Researcher: The target is a GIY-YIG domain-containing protein, with sequence: MKGTYTLLIKLPRDREIKIGALGEIMFREGGYAYVGSGLKSLEARIERHLREEKRYHWHIDYFLPESKIKKVIYIESDKRKECVIAYKLDEVFSKIEDFGSSDCKCKSHLFFSKHISKLEEKIVSIFREIGSKPRKW

The starting minibinder is: VPPLTARERNRRYIELMGEESPRAFDRLVAAIDKLEDPELEARLFAELDELRDRFFRGEISEEEFIREMRRLTREAKRLASQ

The two are predicted to dock like this:
């Protein structure tokens, strides 16, 4: 299936993590939302994020071993909508600069809130606003 | 001897890398991601992983590793335009 997804992630304590070329980044304890797309196989992308045994490729791969994915919410879409969603999240939440967006116009694909439930509520609202029914993995 | 975990392997590469190879790596990954083709992505990631393993083993220099990653980036961009 084709679509766009968000990972709702809990980081259980403050951590400094090296993220590829971005270098060492201090991450606060709390909730994070990562936005991605899969236009050939959304399922394969999500399943890869849920695996622990994988080679580090994407920025998110450096972050996930330190954290826990709590929920995955997605929509079916023929077009990549991750930047649209990222722009809307940026209006409300702190962003991790340049995360997952090195060749994208938006400034980040990873967002922070101390309360992960606020990220989830906004993500569901955004998906409904763009005319898509949010689904839980 | 058990194989290194992904975290342990990444820590070792960080110890070997200068500043330029992480940038070349990130550019290549971004180019592969744009293909949106699981078979092409798998092939190019396998080539990248083999290069990274050779660099880790000291079989190629950081300069050679960067050069090969830049070549793969050009290949990925060419394939994306097809």
């Amino acid at each position: 299936m084709k679509g766009t997804y968000t990972l709702l992630i809990k980081l259980p304590r403050d951590r400094e993590i090296k993220i590829g070329a971005l270098g060492e980044i201090m991450f606060r304890e709390g909730g994070y939302a990562y936005v991605g797309s899969g236009l050939k196989s959304l399922e394969a992308r999500i399943e890869r994020h849920l695996r622990e045994e994988k080679r580090y490729h994407w920025h998110i791969d450096y972050f996930l071993p330190e954290s826990k994915i709590k929920k995955v919410i997605y929509i079916e879409s023929d077009k990549r909508k991750e930047c649209v969603i990222a722009y809307k999240l940026d209006e409300v939440f702190s962003k991790i600069e340049d995360f997952g967006s090195s060749d994208c116009k938006c400034k980040s694909h990873l967002f922070f809130s101390k309360h992960i439930s606020k990220l989830e509520e906004k993500i569901v609202s955004i998906f409904r606003e763009i005319g898509s029914k949010p689904r839980k993995w | 001897v058990p194989p290194l975990t992904a975290r342990e392997r990444n820590r070792r590469y960080i110890e070997l890398m200068g500043e330029e190879s992480p940038r070349a790596f990130d550019r290549l990954v971004a180019a592969i991601d744009k293909l949106e083709d699981p078979e092409l992505e798998a092939r190019l990631f396998a080539e990248l992983d083999e290069l990274r393993d050779r660099f880790f083993r000291g079989e190629i220099s950081e300069e050679e590793f960067i050069r090969e990653m830049r070549r793969l980036t050009r290949e990925a961009k060419r394939l994306a335009s097809q």

Modeller: All structures and outcomes here are model predictions, so experiments might show different effects on binding.

Researcher: Take N10→I/E36→L. Binder N10, in helix 1, rests against target Y56. Loop residue E36 hydrogen-bonds to target L39 and K40 and forms a salt bridge with R80.

Modeller: The variant ranks about level with the start, which remains the current lead. I10 reaches target Y56 and Y62, while L36 only grazes K40. Added hydrophobic contact may offset the lost polar bonds, but the two effects can't be separated.

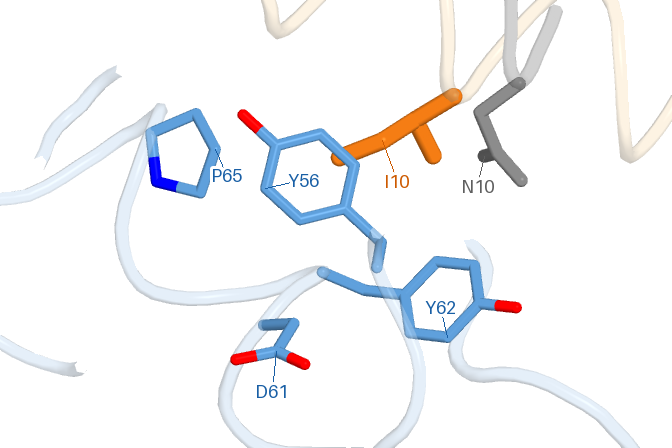
N10→I near target Y56 and Y62, with the old side chain gray, the new one orange and target residues blue. In every panel, a dashed line is a polar contact in that particular model; the discussion ignores those that don't recur across predictions.

Researcher: What about A6→L in helix 1, where alanine just brushes target K54 and Y56?

Modeller: Predicted binding is essentially unchanged, so A6 stays. Leucine lies along target E53, K54 and R55, but binder R7 loses its salt bridge to target E66, perhaps cancelling the benefit.

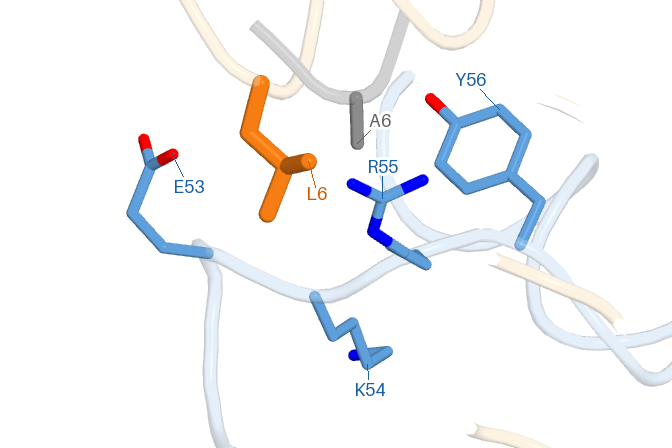
A6→L with target E53, K54, R55 and Y56.

Researcher: And R9→L? This helix 1 arginine sits near the like charge of target R55.

Modeller: It ranks about the same and isn't kept. Leucine replaces the repulsion with contact against target R55, though again the bridge from binder R7 disappears.

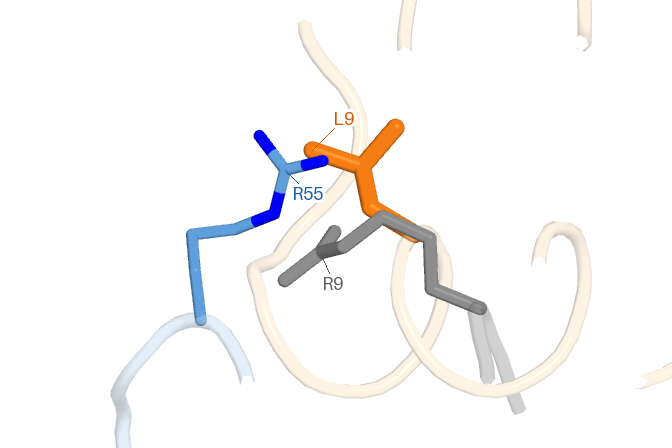
R9→L beside target R55.

Researcher: In helix 3, consider F45→S/R52→K. F45 lies against target H57 and W58, while R52 hydrogen-bonds to the backbone of target Y56, close to R55.

Modeller: The variant is predicted to bind far worse and is dropped. It has no reliable placement on the target. Losing the aromatic ring is a plausible cause, though lysine could contribute.

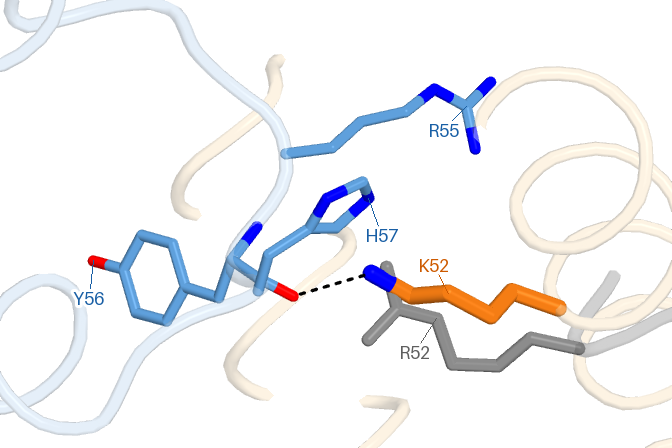
R52→K with target R55, Y56 and H57.

Researcher: What does F45→E do alone, at that contact with target H57 and W58?

Modeller: It ranks worse, so F45 stays. The binding arrangement becomes uncertain. A carboxylate, costly to strip of water, probably substitutes poorly for a ring nestled against aromatic side chains.

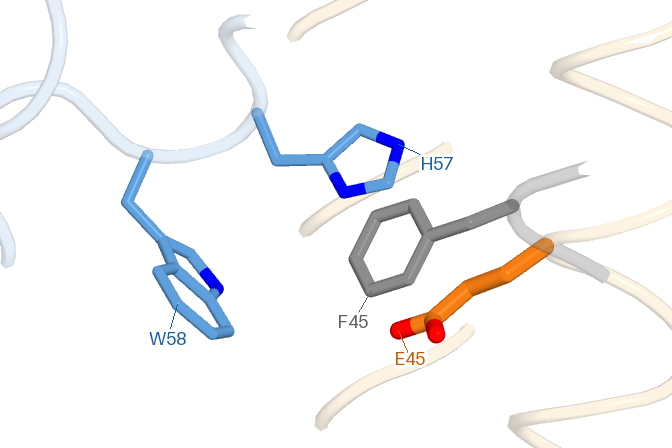
F45→E beside target H57 and W58.

Researcher: D53→V changes the helix 3 aspartate that forms a salt bridge with target R55.

Modeller: That brings a predicted loss and is set aside. No dependable complex emerges. Valine cannot pair with arginine, which suggests the bridge helps position the binder.

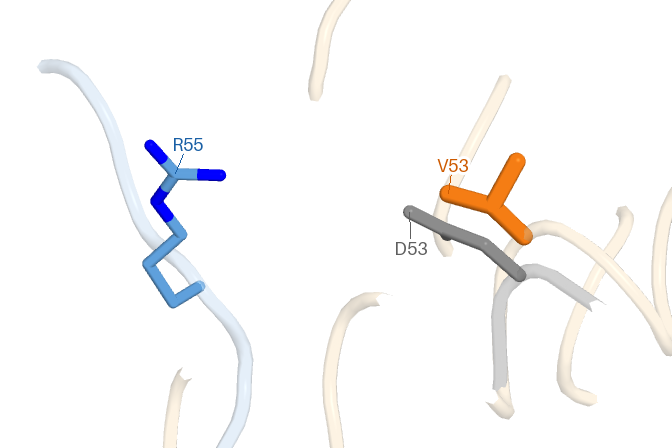
D53→V near target R55.

Researcher: How about P22→A/E36→P? P22, in helix 2, touches target A21, and E36 has its bonds to target L39, K40 and R80.

Modeller: The modelled interface improves, making this the current lead. A22 still meets target A21. P36 hardly reaches target K40, but binder D33 and L35 gain backbone hydrogen bonds to it. Proline may stiffen the loop favorably, although those bonds also appear in the L36 variant, and neither edit is isolated.

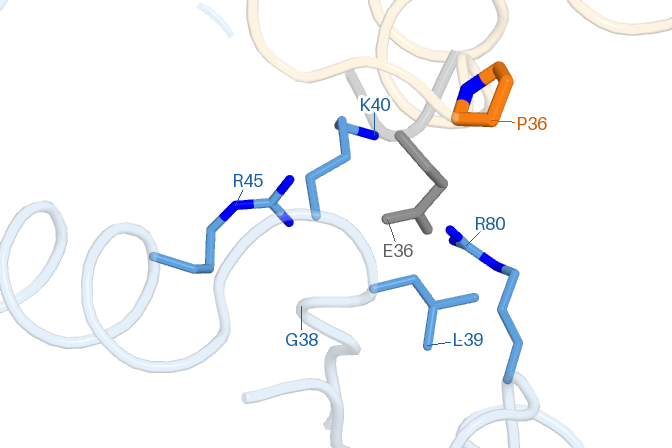
E36→P with target L39, K40, R45 and R80.

Researcher: Take A6→K/R9→A in helix 1. In the current lead, A6 touches target E53 and R9 has no consistent partner.

Modeller: This variant ranks better and becomes the current lead. K6 extends along target E53, K54 and R55, while A9 skims R55. Binder Y13 gains contact with target G20 and Y62, as I14 loses K18 and Y62. Lysine may complement the glutamate, and alanine may make room for target R55, but the credit belongs to the pair.

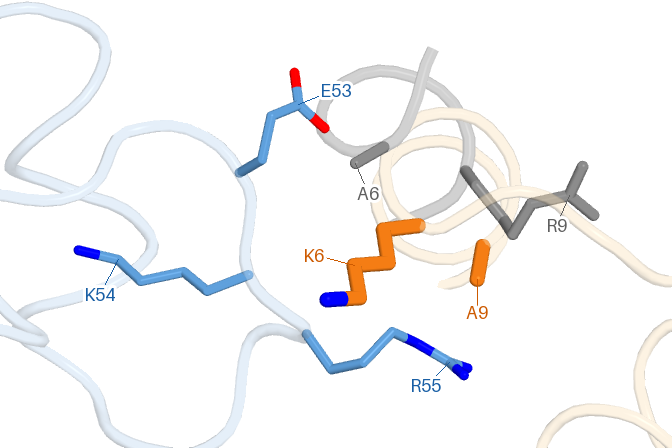
A6→K/R9→A with target E53, K54 and R55.

Researcher: What happens with I32→M in helix 2, where isoleucine only grazes target K40?

Modeller: The modelled interface deteriorates, so I32 stays. Methionine is equally peripheral. Helix 1 gains contacts, while binder D33 loses its contact with target W58. These shifts don't clearly explain the result.

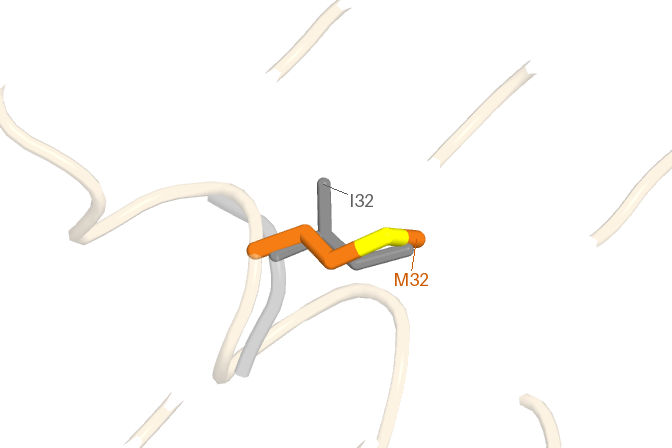
I32→M, with no target residue close enough to be drawn.

Researcher: And L35→E? This loop leucine makes a backbone hydrogen bond with target K40.

Modeller: The ranking holds about steady, and leucine is retained. Glutamate makes the same bond, so the side chain probably matters little here.

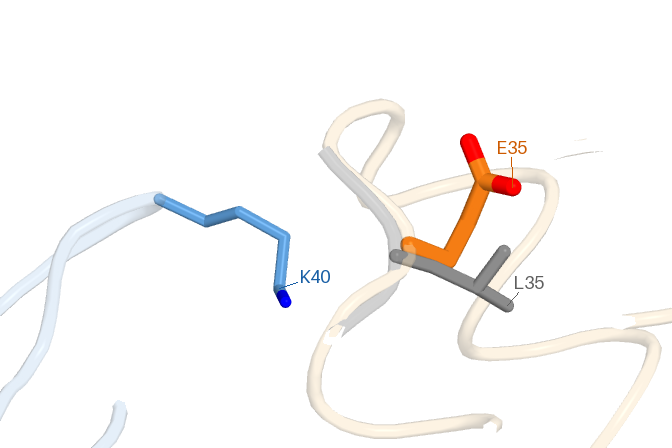
L35→E near target K40.

Researcher: F25→H changes a helix 2 ring that leans against target H57.

Modeller: It is predicted to bind better and becomes the current lead. Histidine only lightly touches target Y56, H57 and Y62, while binder L4 gains a backbone hydrogen bond to target R55. A smaller, more polar ring may let the binder settle differently, but the contacts offer little explanation.

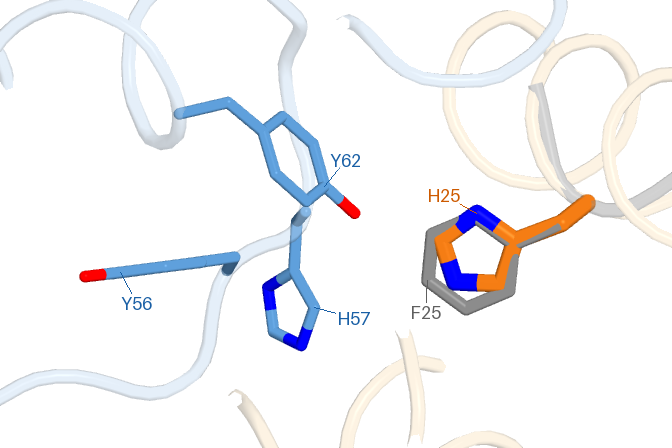
F25→H with target Y56, H57 and Y62.

Researcher: What about R52→S in helix 3? The arginine still bonds to target Y56's backbone and sits near the positive charge of R55.

Modeller: A predicted gain makes this the current lead. Serine scarcely reaches target R55, which now lies against binder A9, N10 and Y13, though a few other contacts lapse. Removing a bulky positive neighbor probably lets R55 settle against helix 1, outweighing the lost hydrogen bond.

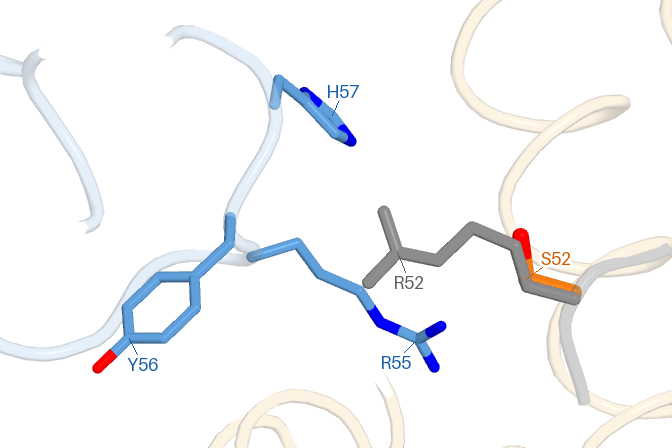
R52→S with target R55, Y56 and H57.

Researcher: Consider P3→V/D49→N. P3, in the N-terminal loop, brushes target R55. D49, in helix 3, touches R55 and hydrogen-bonds to target H57.

Modeller: The pair ranks worse and isn't carried forward. N49 keeps both contacts, but V3 has no regular partner and binder L4 loses its bond to target R55. Either a looser terminus or the missing negative charge beside R55 could be responsible.

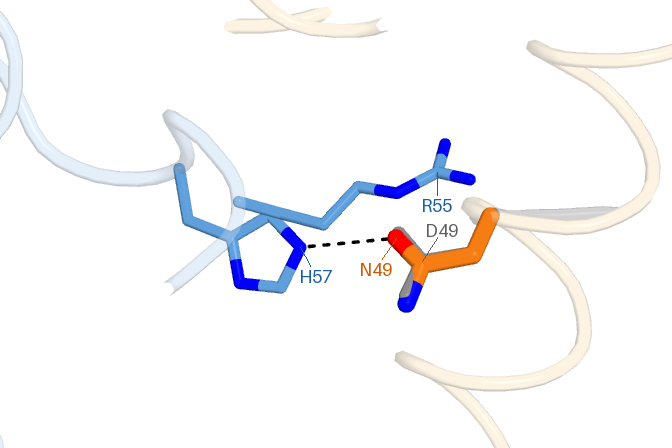
D49→N with target R55 and H57.

Researcher: And D33→S in helix 2? The aspartate forms salt bridges with target R45 and R80, makes a backbone bond with K40, and lies near the like charge of D103.

Modeller: The prediction shows no real change, so D33 stays. Serine keeps the backbone bond and both touches and hydrogen-bonds to target W58. That, with relief from repulsion, may compensate for the lost bridges.

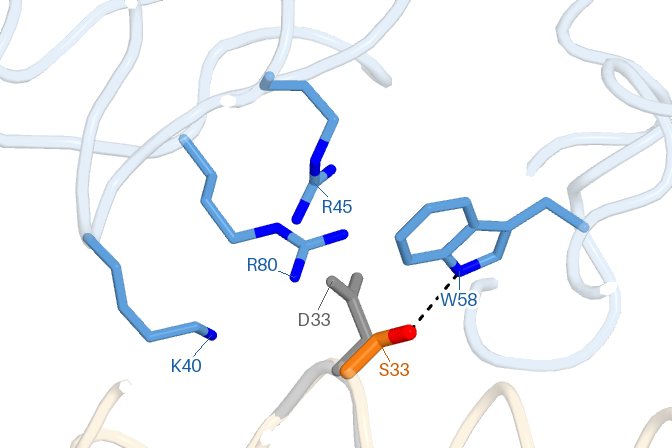
D33→S with target K40, R45, W58 and R80.

Researcher: Take F45→Y/D49→Q in helix 3, where F45 meets target H57 and W58, and D49 meets R55 and H57.

Modeller: The predicted loss is large, and both edits are discarded. The binder's position can't be trusted. An extra hydroxyl may crowd the aromatic contact, or the longer, neutral glutamine may disturb its neighbors. This variant can't distinguish the two.

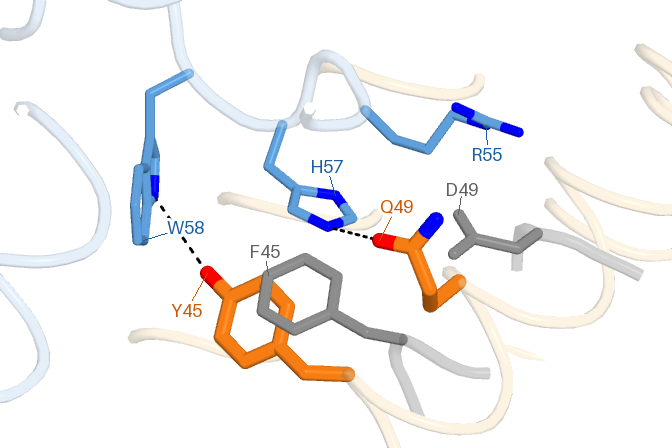
F45→Y/D49→Q with target R55, H57 and W58.

Researcher: What of E41→R? This helix 3 glutamate lies against target K40 and forms a salt bridge with it.

Modeller: It ranks far worse, so the current lead stands. No convincing bound arrangement remains. Reversing the charge beside target K40 and R45 probably turns attraction into repulsion.

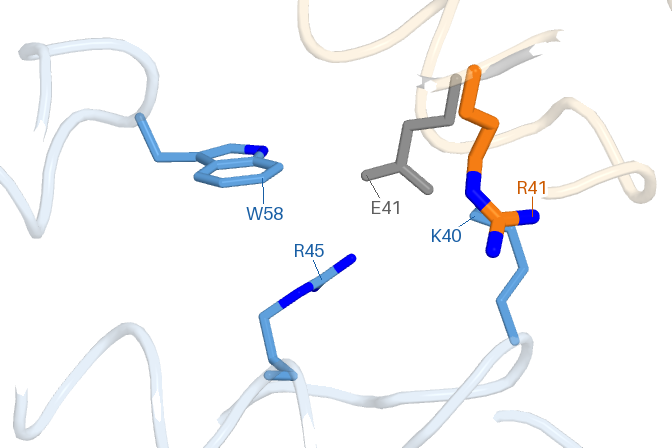
E41→R, laid onto the earlier design's pose, with target K40, R45 and W58.

Researcher: Which design is best overall?

Modeller: The one carrying A6→K/R9→A/P22→A/F25→H/E36→P/R52→S. It is predicted to bind far better than the start, with a confidently modelled interface. Its sequence is: VPPLTKREANRRYIELMGEESARAHDRLVAAIDKLPDPELEARLFAELDELSDRFFRGEISEEEFIREMRRLTREAKRLASQ

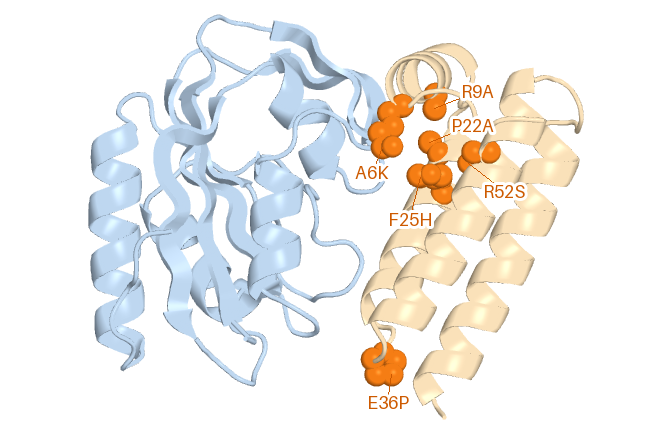
The final complex, with the target pale blue, the binder pale orange and side chains that differ from the start as orange spheres.

Researcher: So what does this target want from a binder?

Modeller: The predictions favor hydrophobic cover for target H57 and W58, supplied by binder F45 and V29. Every variant replacing F45 ranks worse, though only glutamate is tested alone. They also favor acids facing the target's positive charges: E41 at K40, and D53, probably helped by D49, at R55. Target R55 seems to prefer small neighbors, such as serine at binder position 52 and perhaps alanine at 9.

Binder N10, Y13 and I14 cover target Y56, and D26 hydrogen-bonds to target A21 and H59, although these contacts are largely untested. Histidine is favored over phenylalanine at binder position 25, and isoleucine over methionine at 32. Positions 33 and 35, which hold target K40 through backbone bonds, tolerate the substitutions tried.

The predictions argue against a charge at binder position 45, removing the acid at 53, and placing arginine at 41 or 52. Extra hydrophobic contact along helix 1 brings no clear predicted gain.